Sequence changes in a nanobody modelled against a DUF2853 family protein

The target was a DUF2853 family protein from Robiginitomaculaceae, possibly one domain of a longer chain, and the binder was a nanobody of 126 residues. The structures were modelled, and the labels of better and worse came from predicted interface scores, not from measured affinities. Whether any of these designs binds in reality is unknown. Residues are numbered sequentially along each chain.

Target sequence: MAKTREYDADADNATVTKVEKYLGGSLANKDAKYVSCSDETELDTIVKGFMKKKLGVDDKDAALEKVKAVCTTMKPTRMKNRVTFYYLLAKNEGKLGEF

Starting design: DVQLVESGGGLVQAGGSLRVSCAASGRTFLIGSVGWFRQAPGKEREFVAAINWSDGSTYYADSVKGRFTISRDSAKNTVYLQMNSLKPEDTAVYYCAADADLGVEISRDEKRYDYWGQGTQVTVSS

In the modelled complex, the nanobody sat on a largely helical surface of the target, with patches at K21 to S26 and T41 to K53, and with R82 and Y86 nearby. CDR3 supplied most of the contacts. Its acidic residues D99 and D114 formed salt bridges with target K53, and E105 formed one with target K54. D101 hydrogen-bonded to target Y22, L102 lay against target R82, and Y115 both hydrogen-bonded to and packed against target K48. In CDR1, R27 formed a salt bridge with target D39, while F29 and L30 touched target D31 and T45. In CDR2, S54 rested on target G25 and S26. This design was the first current lead, and each variant below was compared with the lead of its moment.

The first variant carried a D to L substitution at position 114, near the end of CDR3. It was inferior by the score, and the lead was kept. D114 had packed on target K48 and formed a salt bridge with target K53; with L114 the model settled on no reliable placement. Leucine has no charge to offer a lysine, which probably contributed.

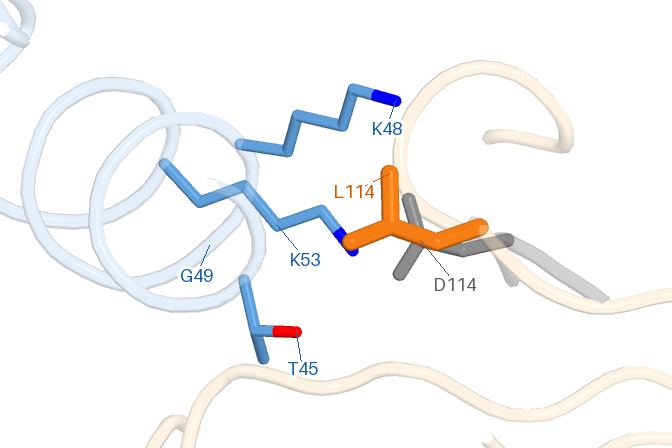
D114L in close-up, with the old side chain in gray, the new one in orange and target residues T45, K48, G49 and K53 in blue. Throughout, dashed lines are the polar contacts of just the one model drawn; a bond that most other predictions lack is treated as absent in the text.

The second variant had G to D at position 103, in the middle of CDR3. It was expected to be a weaker binder, so the lead did not change. G103 had only grazed target Y22, and D103 gave no dependable pose. The substitution put a charged side chain where there had been none, and this part of the interface may have had little use for it.

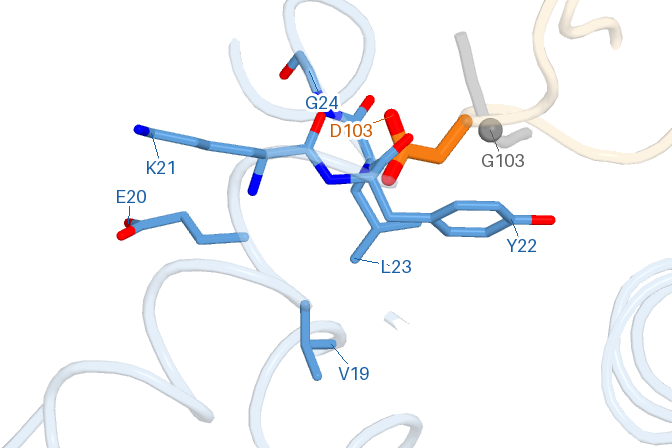
G103D in close-up, laid onto the earlier design's pose, with target residues V19 to G24 drawn.

Next came R to E at position 112, also in CDR3. The modelled interface deteriorated, and the lead stayed in place. R112 had packed on target K53 and hydrogen-bonded to it through its backbone, despite the like charges of the two side chains. Glutamate would reverse that clash of charge, yet the complex was not placed with confidence. The contacts do not explain this result.

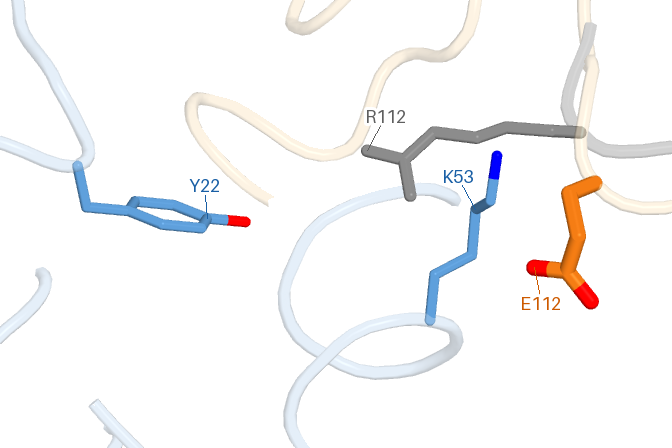
R112E in close-up, with target residues Y22 and K53 drawn.

A double variant combined L to I at position 30 in CDR1 with R to P at position 112. Computed binding went down, and the lead was retained. L30 had packed on target T45 and R112 on target K53, but neither replacement could be located reliably. Isoleucine is close to leucine in size and polarity, whereas proline removes the arginine side chain altogether; the pair was not separated, so the blame cannot be assigned.

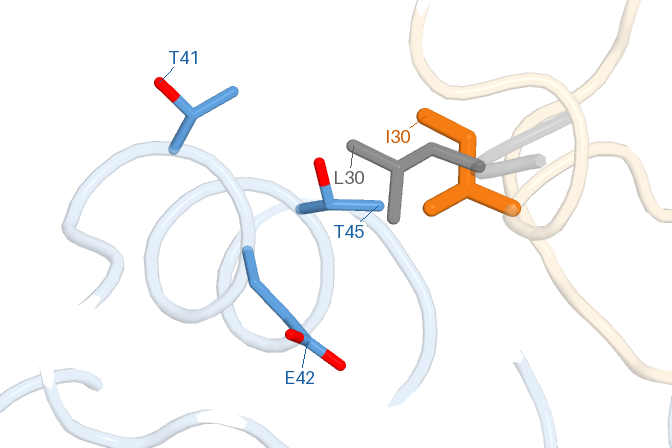
L30I in close-up, with target residues T41, E42 and T45 drawn.

Another double variant joined L to F at position 102 with Y to D at position 115, both in CDR3. It was predicted to be harmful, leaving the lead unchanged. L102 had packed on target R82 and hydrogen-bonded to S26 through its backbone, and Y115 had engaged target K48. Both sets of contacts became uncertain. One substitution enlarged a greasy side chain and the other removed an aromatic ring, and their effects cannot be told apart.

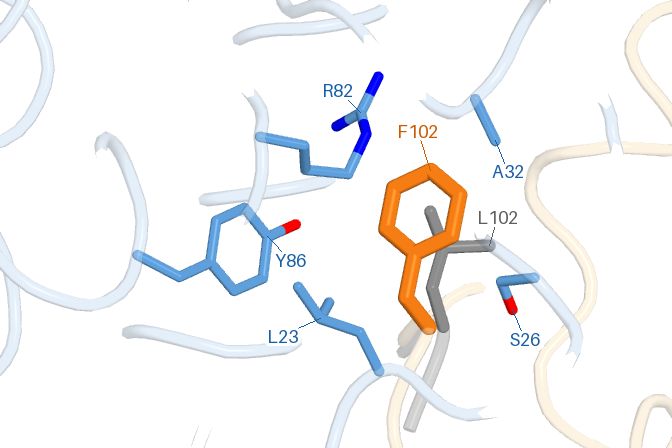
L102F in close-up, with target residues L23, S26, A32, R82 and Y86 drawn.

The following variant paired L to I at position 102 with V to P at position 104, two residues along CDR3. It was far superior by the score and became the current lead. I102 packed on target L23, S26 and Y86, where L102 had met R82. V104 had paired with target Y22 backbone to backbone; P104 packed on Y22 instead. D101 gained contact with target K53, while E105 lost its salt bridge with K54 and D114 its packing on K48. Broader nonpolar contact may have outweighed those losses, although the two substitutions were not tested apart.

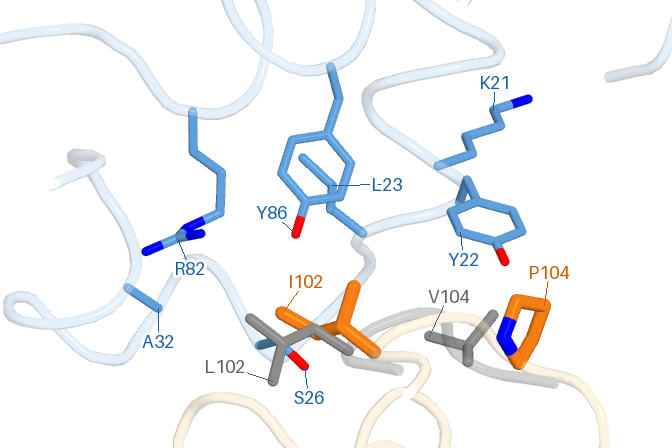
L102I and V104P in close-up, with target residues K21, Y22, L23, S26, A32, R82 and Y86 drawn.

Position 30 was then changed from L to F. This single substitution was expected to give a weaker binder, and the lead was kept. F30 packed on the same two target residues as L30, E42 and T45, so the listed contacts do not account for the drop.

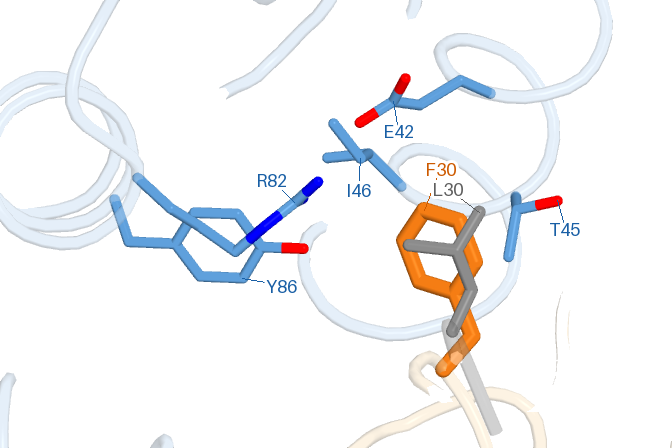
L30F in close-up, with target residues E42, T45, I46, R82 and Y86 drawn.

A further variant combined L to S at position 30 with D to F at position 101. The modelled interface deteriorated severely, and the lead held. L30 had packed on target E42 and T45, and D101 had hydrogen-bonded to Y22 while touching G49 and K53. Neither new residue was placed with confidence. Serine offers less nonpolar surface and phenylalanine no charge, but their shares in the loss are unknown.

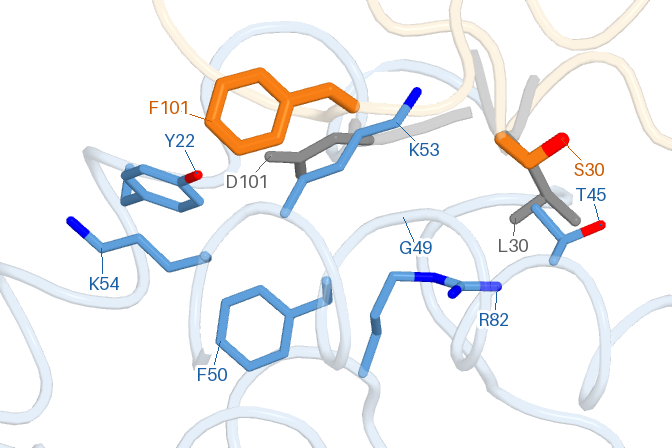
L30S and D101F in close-up, with target residues Y22, T45, G49, F50, K53, K54 and R82 drawn.

Position 101 was next changed alone, from D to G. It was inferior by the score, and the lead remained. The hydrogen bond to target Y22 disappeared, and only faint contact with G49 and K53 was left. Glycine has no side chain with which to replace the aspartate's polar and charged group, a likely reason for the decline.

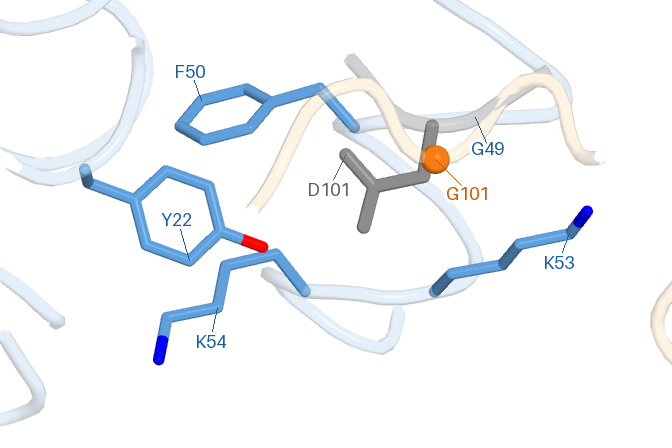
D101G in close-up, with target residues Y22, G49, F50, K53 and K54 drawn.

The next variant carried A to H at position 100 and I to T at position 102. Computed binding went down sharply, so the lead was not replaced. A100 had packed on target K48, and I102 on L23, S26 and Y86; afterwards neither site had a trustworthy pose. Threonine is more polar than isoleucine and histidine bulkier than alanine, and either change could have hurt.

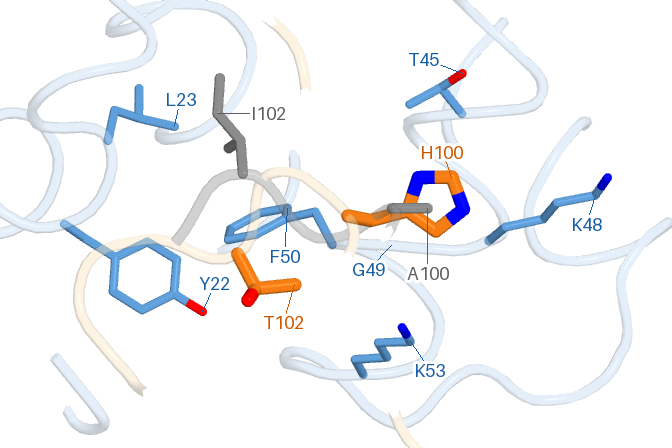
A100H and I102T in close-up, with target residues Y22, L23, T45, K48, G49, F50 and K53 drawn.

Another variant put L in place of A at position 100 and Y in place of R at position 112. It was predicted to be very harmful, and the lead stood. The earlier packing of A100 on target K48 and the contacts of R112 with target K53 could no longer be assigned. Leucine is larger than alanine, so crowding is possible, but the change at 112 confounds the reading.

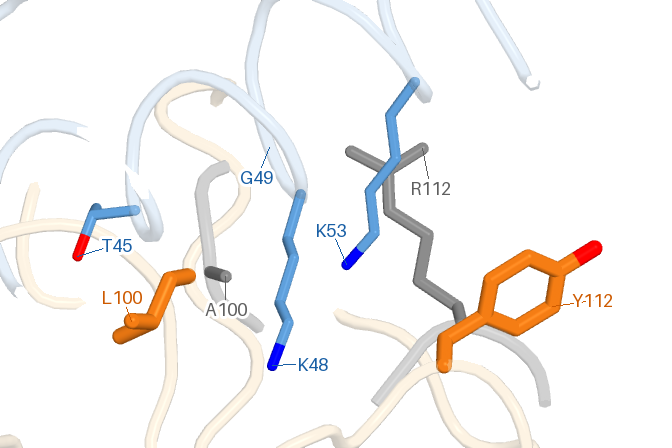
A100L and R112Y in close-up, with target residues T45, K48, G49 and K53 drawn.

D to Y at position 101 was then joined with P to G at position 104. This variant was expected to be a much weaker binder, and the lead was unchanged. D101 had bonded to target Y22, and P104 had packed on the same residue; neither replacement had a reliable position. Tyrosine lacks aspartate's charge and glycine lacks proline's nonpolar surface, so both losses are plausible contributors.

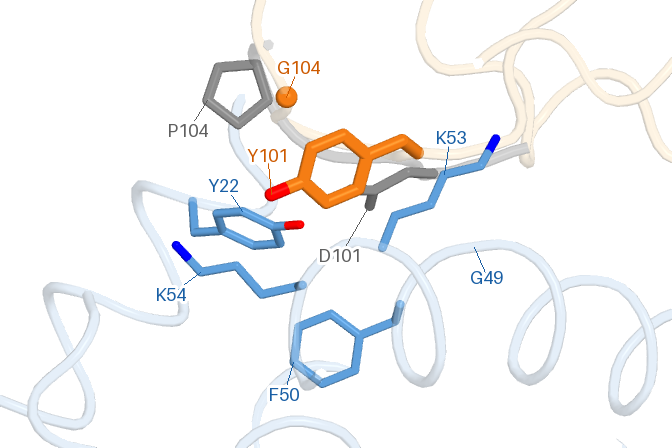
D101Y and P104G in close-up, with target residues Y22, G49, F50, K53 and K54 drawn.

In CDR2, W was changed to K at position 53. The variant was superior by the score and became the current lead. W53 had made no steady contact with the target, whereas the binder's new K53 packed on target S26. A flexible, charged side chain may suit this polar spot better than a bulky aromatic one.

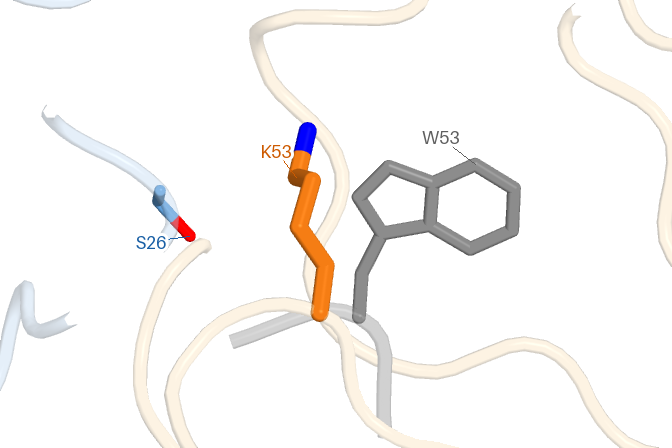
W53K in close-up, with target residue S26 drawn.

With that lysine in place, L to E at position 30 was combined with K to N at position 53. The modelled interface became far worse, and the lead was kept. E30 still packed on target E42 and T45 and gained a hydrogen bond to T45, but it brought a negative charge close to E42. N53 only skimmed target G25 and S26. R27 gained a salt bridge with E42 and D114 regained packing on K48, while D1 and R27 lost contact with T41. Repulsion at E42 is a reasonable suspect, though not an isolated one.

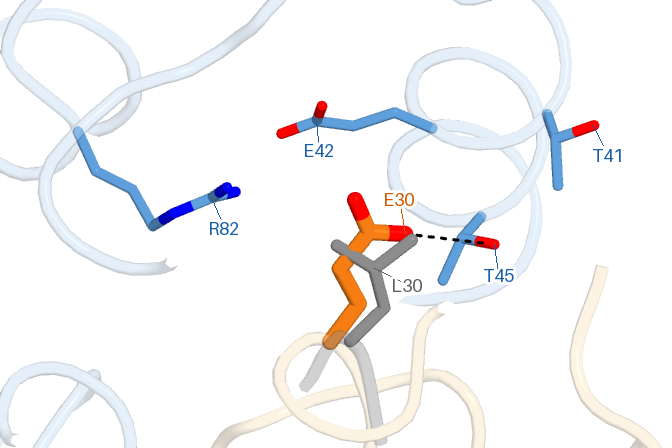
L30E in close-up, with target residues T41, E42, T45 and R82 drawn.

K to R at binder position 53 was next paired with D to F at position 99. Computed binding fell heavily, and the lead survived. Binder K53 had packed on target S26, and D99 had formed a salt bridge with target K53; neither site was modelled with confidence afterwards. Arginine keeps the positive charge, but phenylalanine cannot form a salt bridge, so the loss at 99 is the easier one to rationalize.

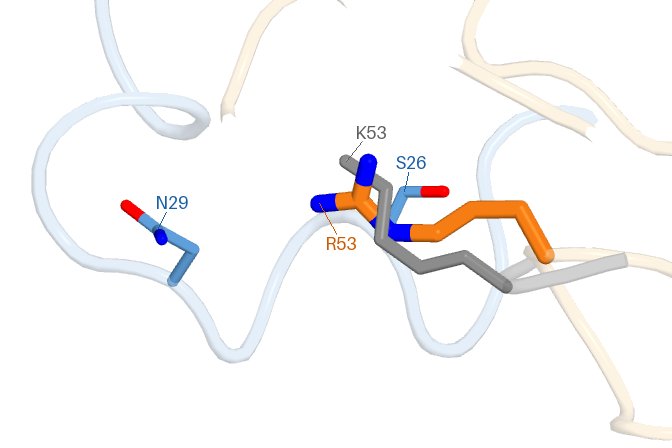
K53R in close-up, with target residues S26 and N29 drawn.

V to M at position 34, in CDR1, was predicted to be harmless: the score was essentially level, and the lead was not replaced. Neither side chain touched the target steadily. A backbone pairing between S54 and target G25 was lost, without a visible effect on the ranking.

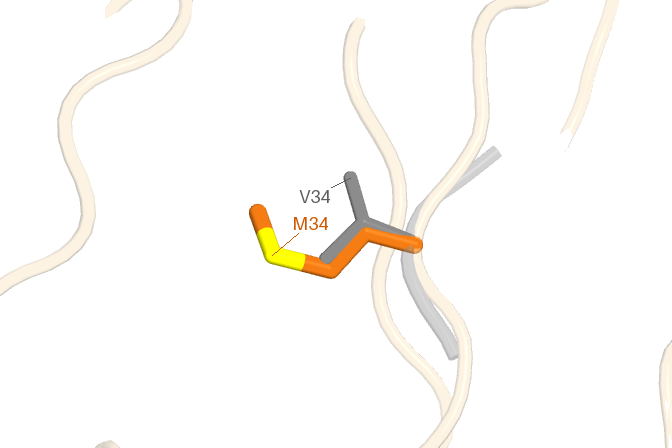
V34M in close-up, with no target residue near enough to be drawn.

Y to P at position 115 followed, as a single substitution. It was far inferior by the score, and the lead remained. Y115 had hydrogen-bonded to target K48 and packed on it, and P115 had no dependable pose. Proline has neither the aromatic ring nor the hydroxyl group, which probably explains much of the loss.

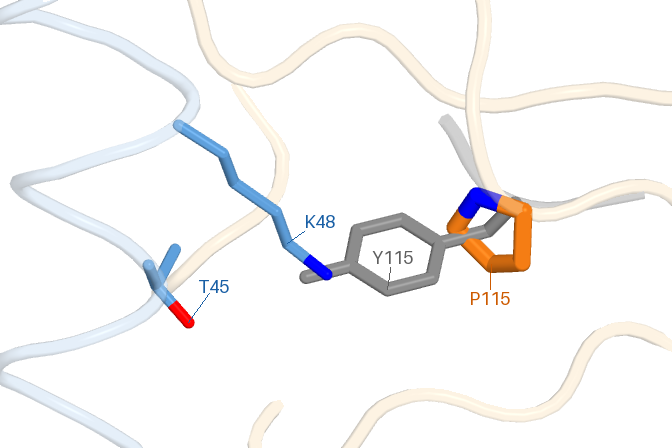
Y115P in close-up, laid onto the earlier design's pose, with target residues T45 and K48 drawn.

The next double variant had F to D at position 29 in CDR1 and D to Y at position 114. It was expected to bind much more weakly, and the lead was retained. F29 had packed on target N29, D31 and A32, and D114 had formed a salt bridge with target K53; both placements became unreliable. An aspartate near target D31 would invite repulsion, and tyrosine gives up the charge facing K53, but the two effects remain entangled.

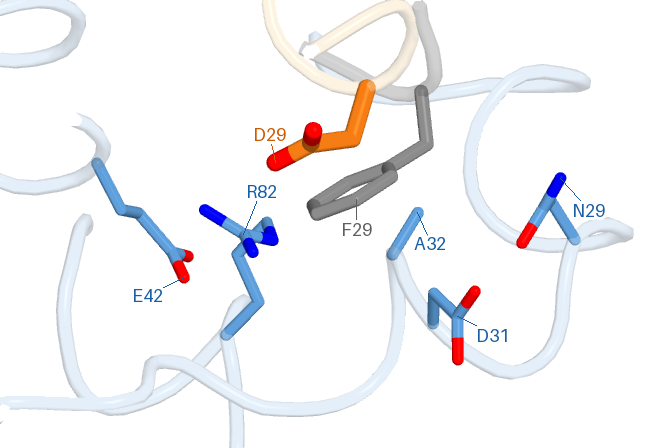
F29D in close-up, laid onto the earlier design's pose, with target residues N29, D31, A32, E42 and R82 drawn.

Finally, I to L at position 102 was combined with E to P at position 110, both in CDR3. The modelled interface improved, and this variant became the current lead. L102 kept the packing on target L23 and S26 and the backbone hydrogen bond to S26, but exchanged contact with Y86 for contact with R82. Position 110 touched nothing steadily before or after, while D114 regained packing on K48. The contacts do not show which substitution mattered more.

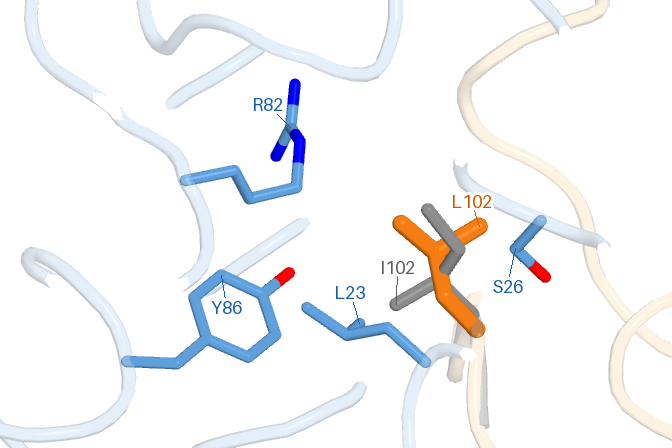
I102L in close-up, with target residues L23, S26, R82 and Y86 drawn.

That last lead was the best design overall, ranked far above the start by prediction. It differed from the start by W53K, V104P and E110P, with position 102 back to leucine.

Best design: DVQLVESGGGLVQAGGSLRVSCAASGRTFLIGSVGWFRQAPGKEREFVAAINKSDGSTYYADSVKGRFTISRDSAKNTVYLQMNSLKPEDTAVYYCAADADLGPEISRDPKRYDYWGQGTQVTVSS

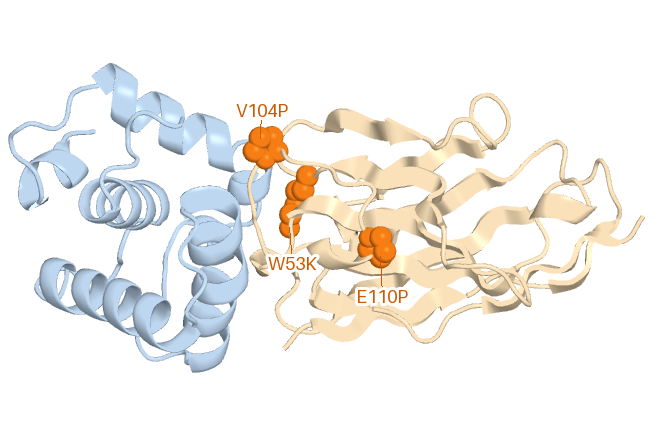
The whole final complex, with the target in pale blue, the binder in pale orange and the side chains that differ from the start as orange spheres.

The predictions favor a binder that meets this target's lysines with acids and its small nonpolar patches with fitted, greasy side chains. Aspartate is favored at 114, facing target K53, and at 101, beside Y22, where glycine alone was worse; at 99 the case for aspartate rests on a paired variant. Tyrosine is favored at 115, against K48. Position 102 wants a branched aliphatic residue: leucine and isoleucine both appeared in leads, while phenylalanine and threonine appeared only in losing pairs. Proline at 104 looks favorable against Y22, though it was never tested alone. Leucine at 30 outranked phenylalanine directly, and other replacements there lost in pairs. Lysine at binder position 53 is favored over tryptophan. Arginine at 112 is best left alone, although its closeness to target K53 makes the reason unclear. The predictions advise against a charged residue at 103 and, more tentatively, against bulk at 100 or an acid at 29, near target D31.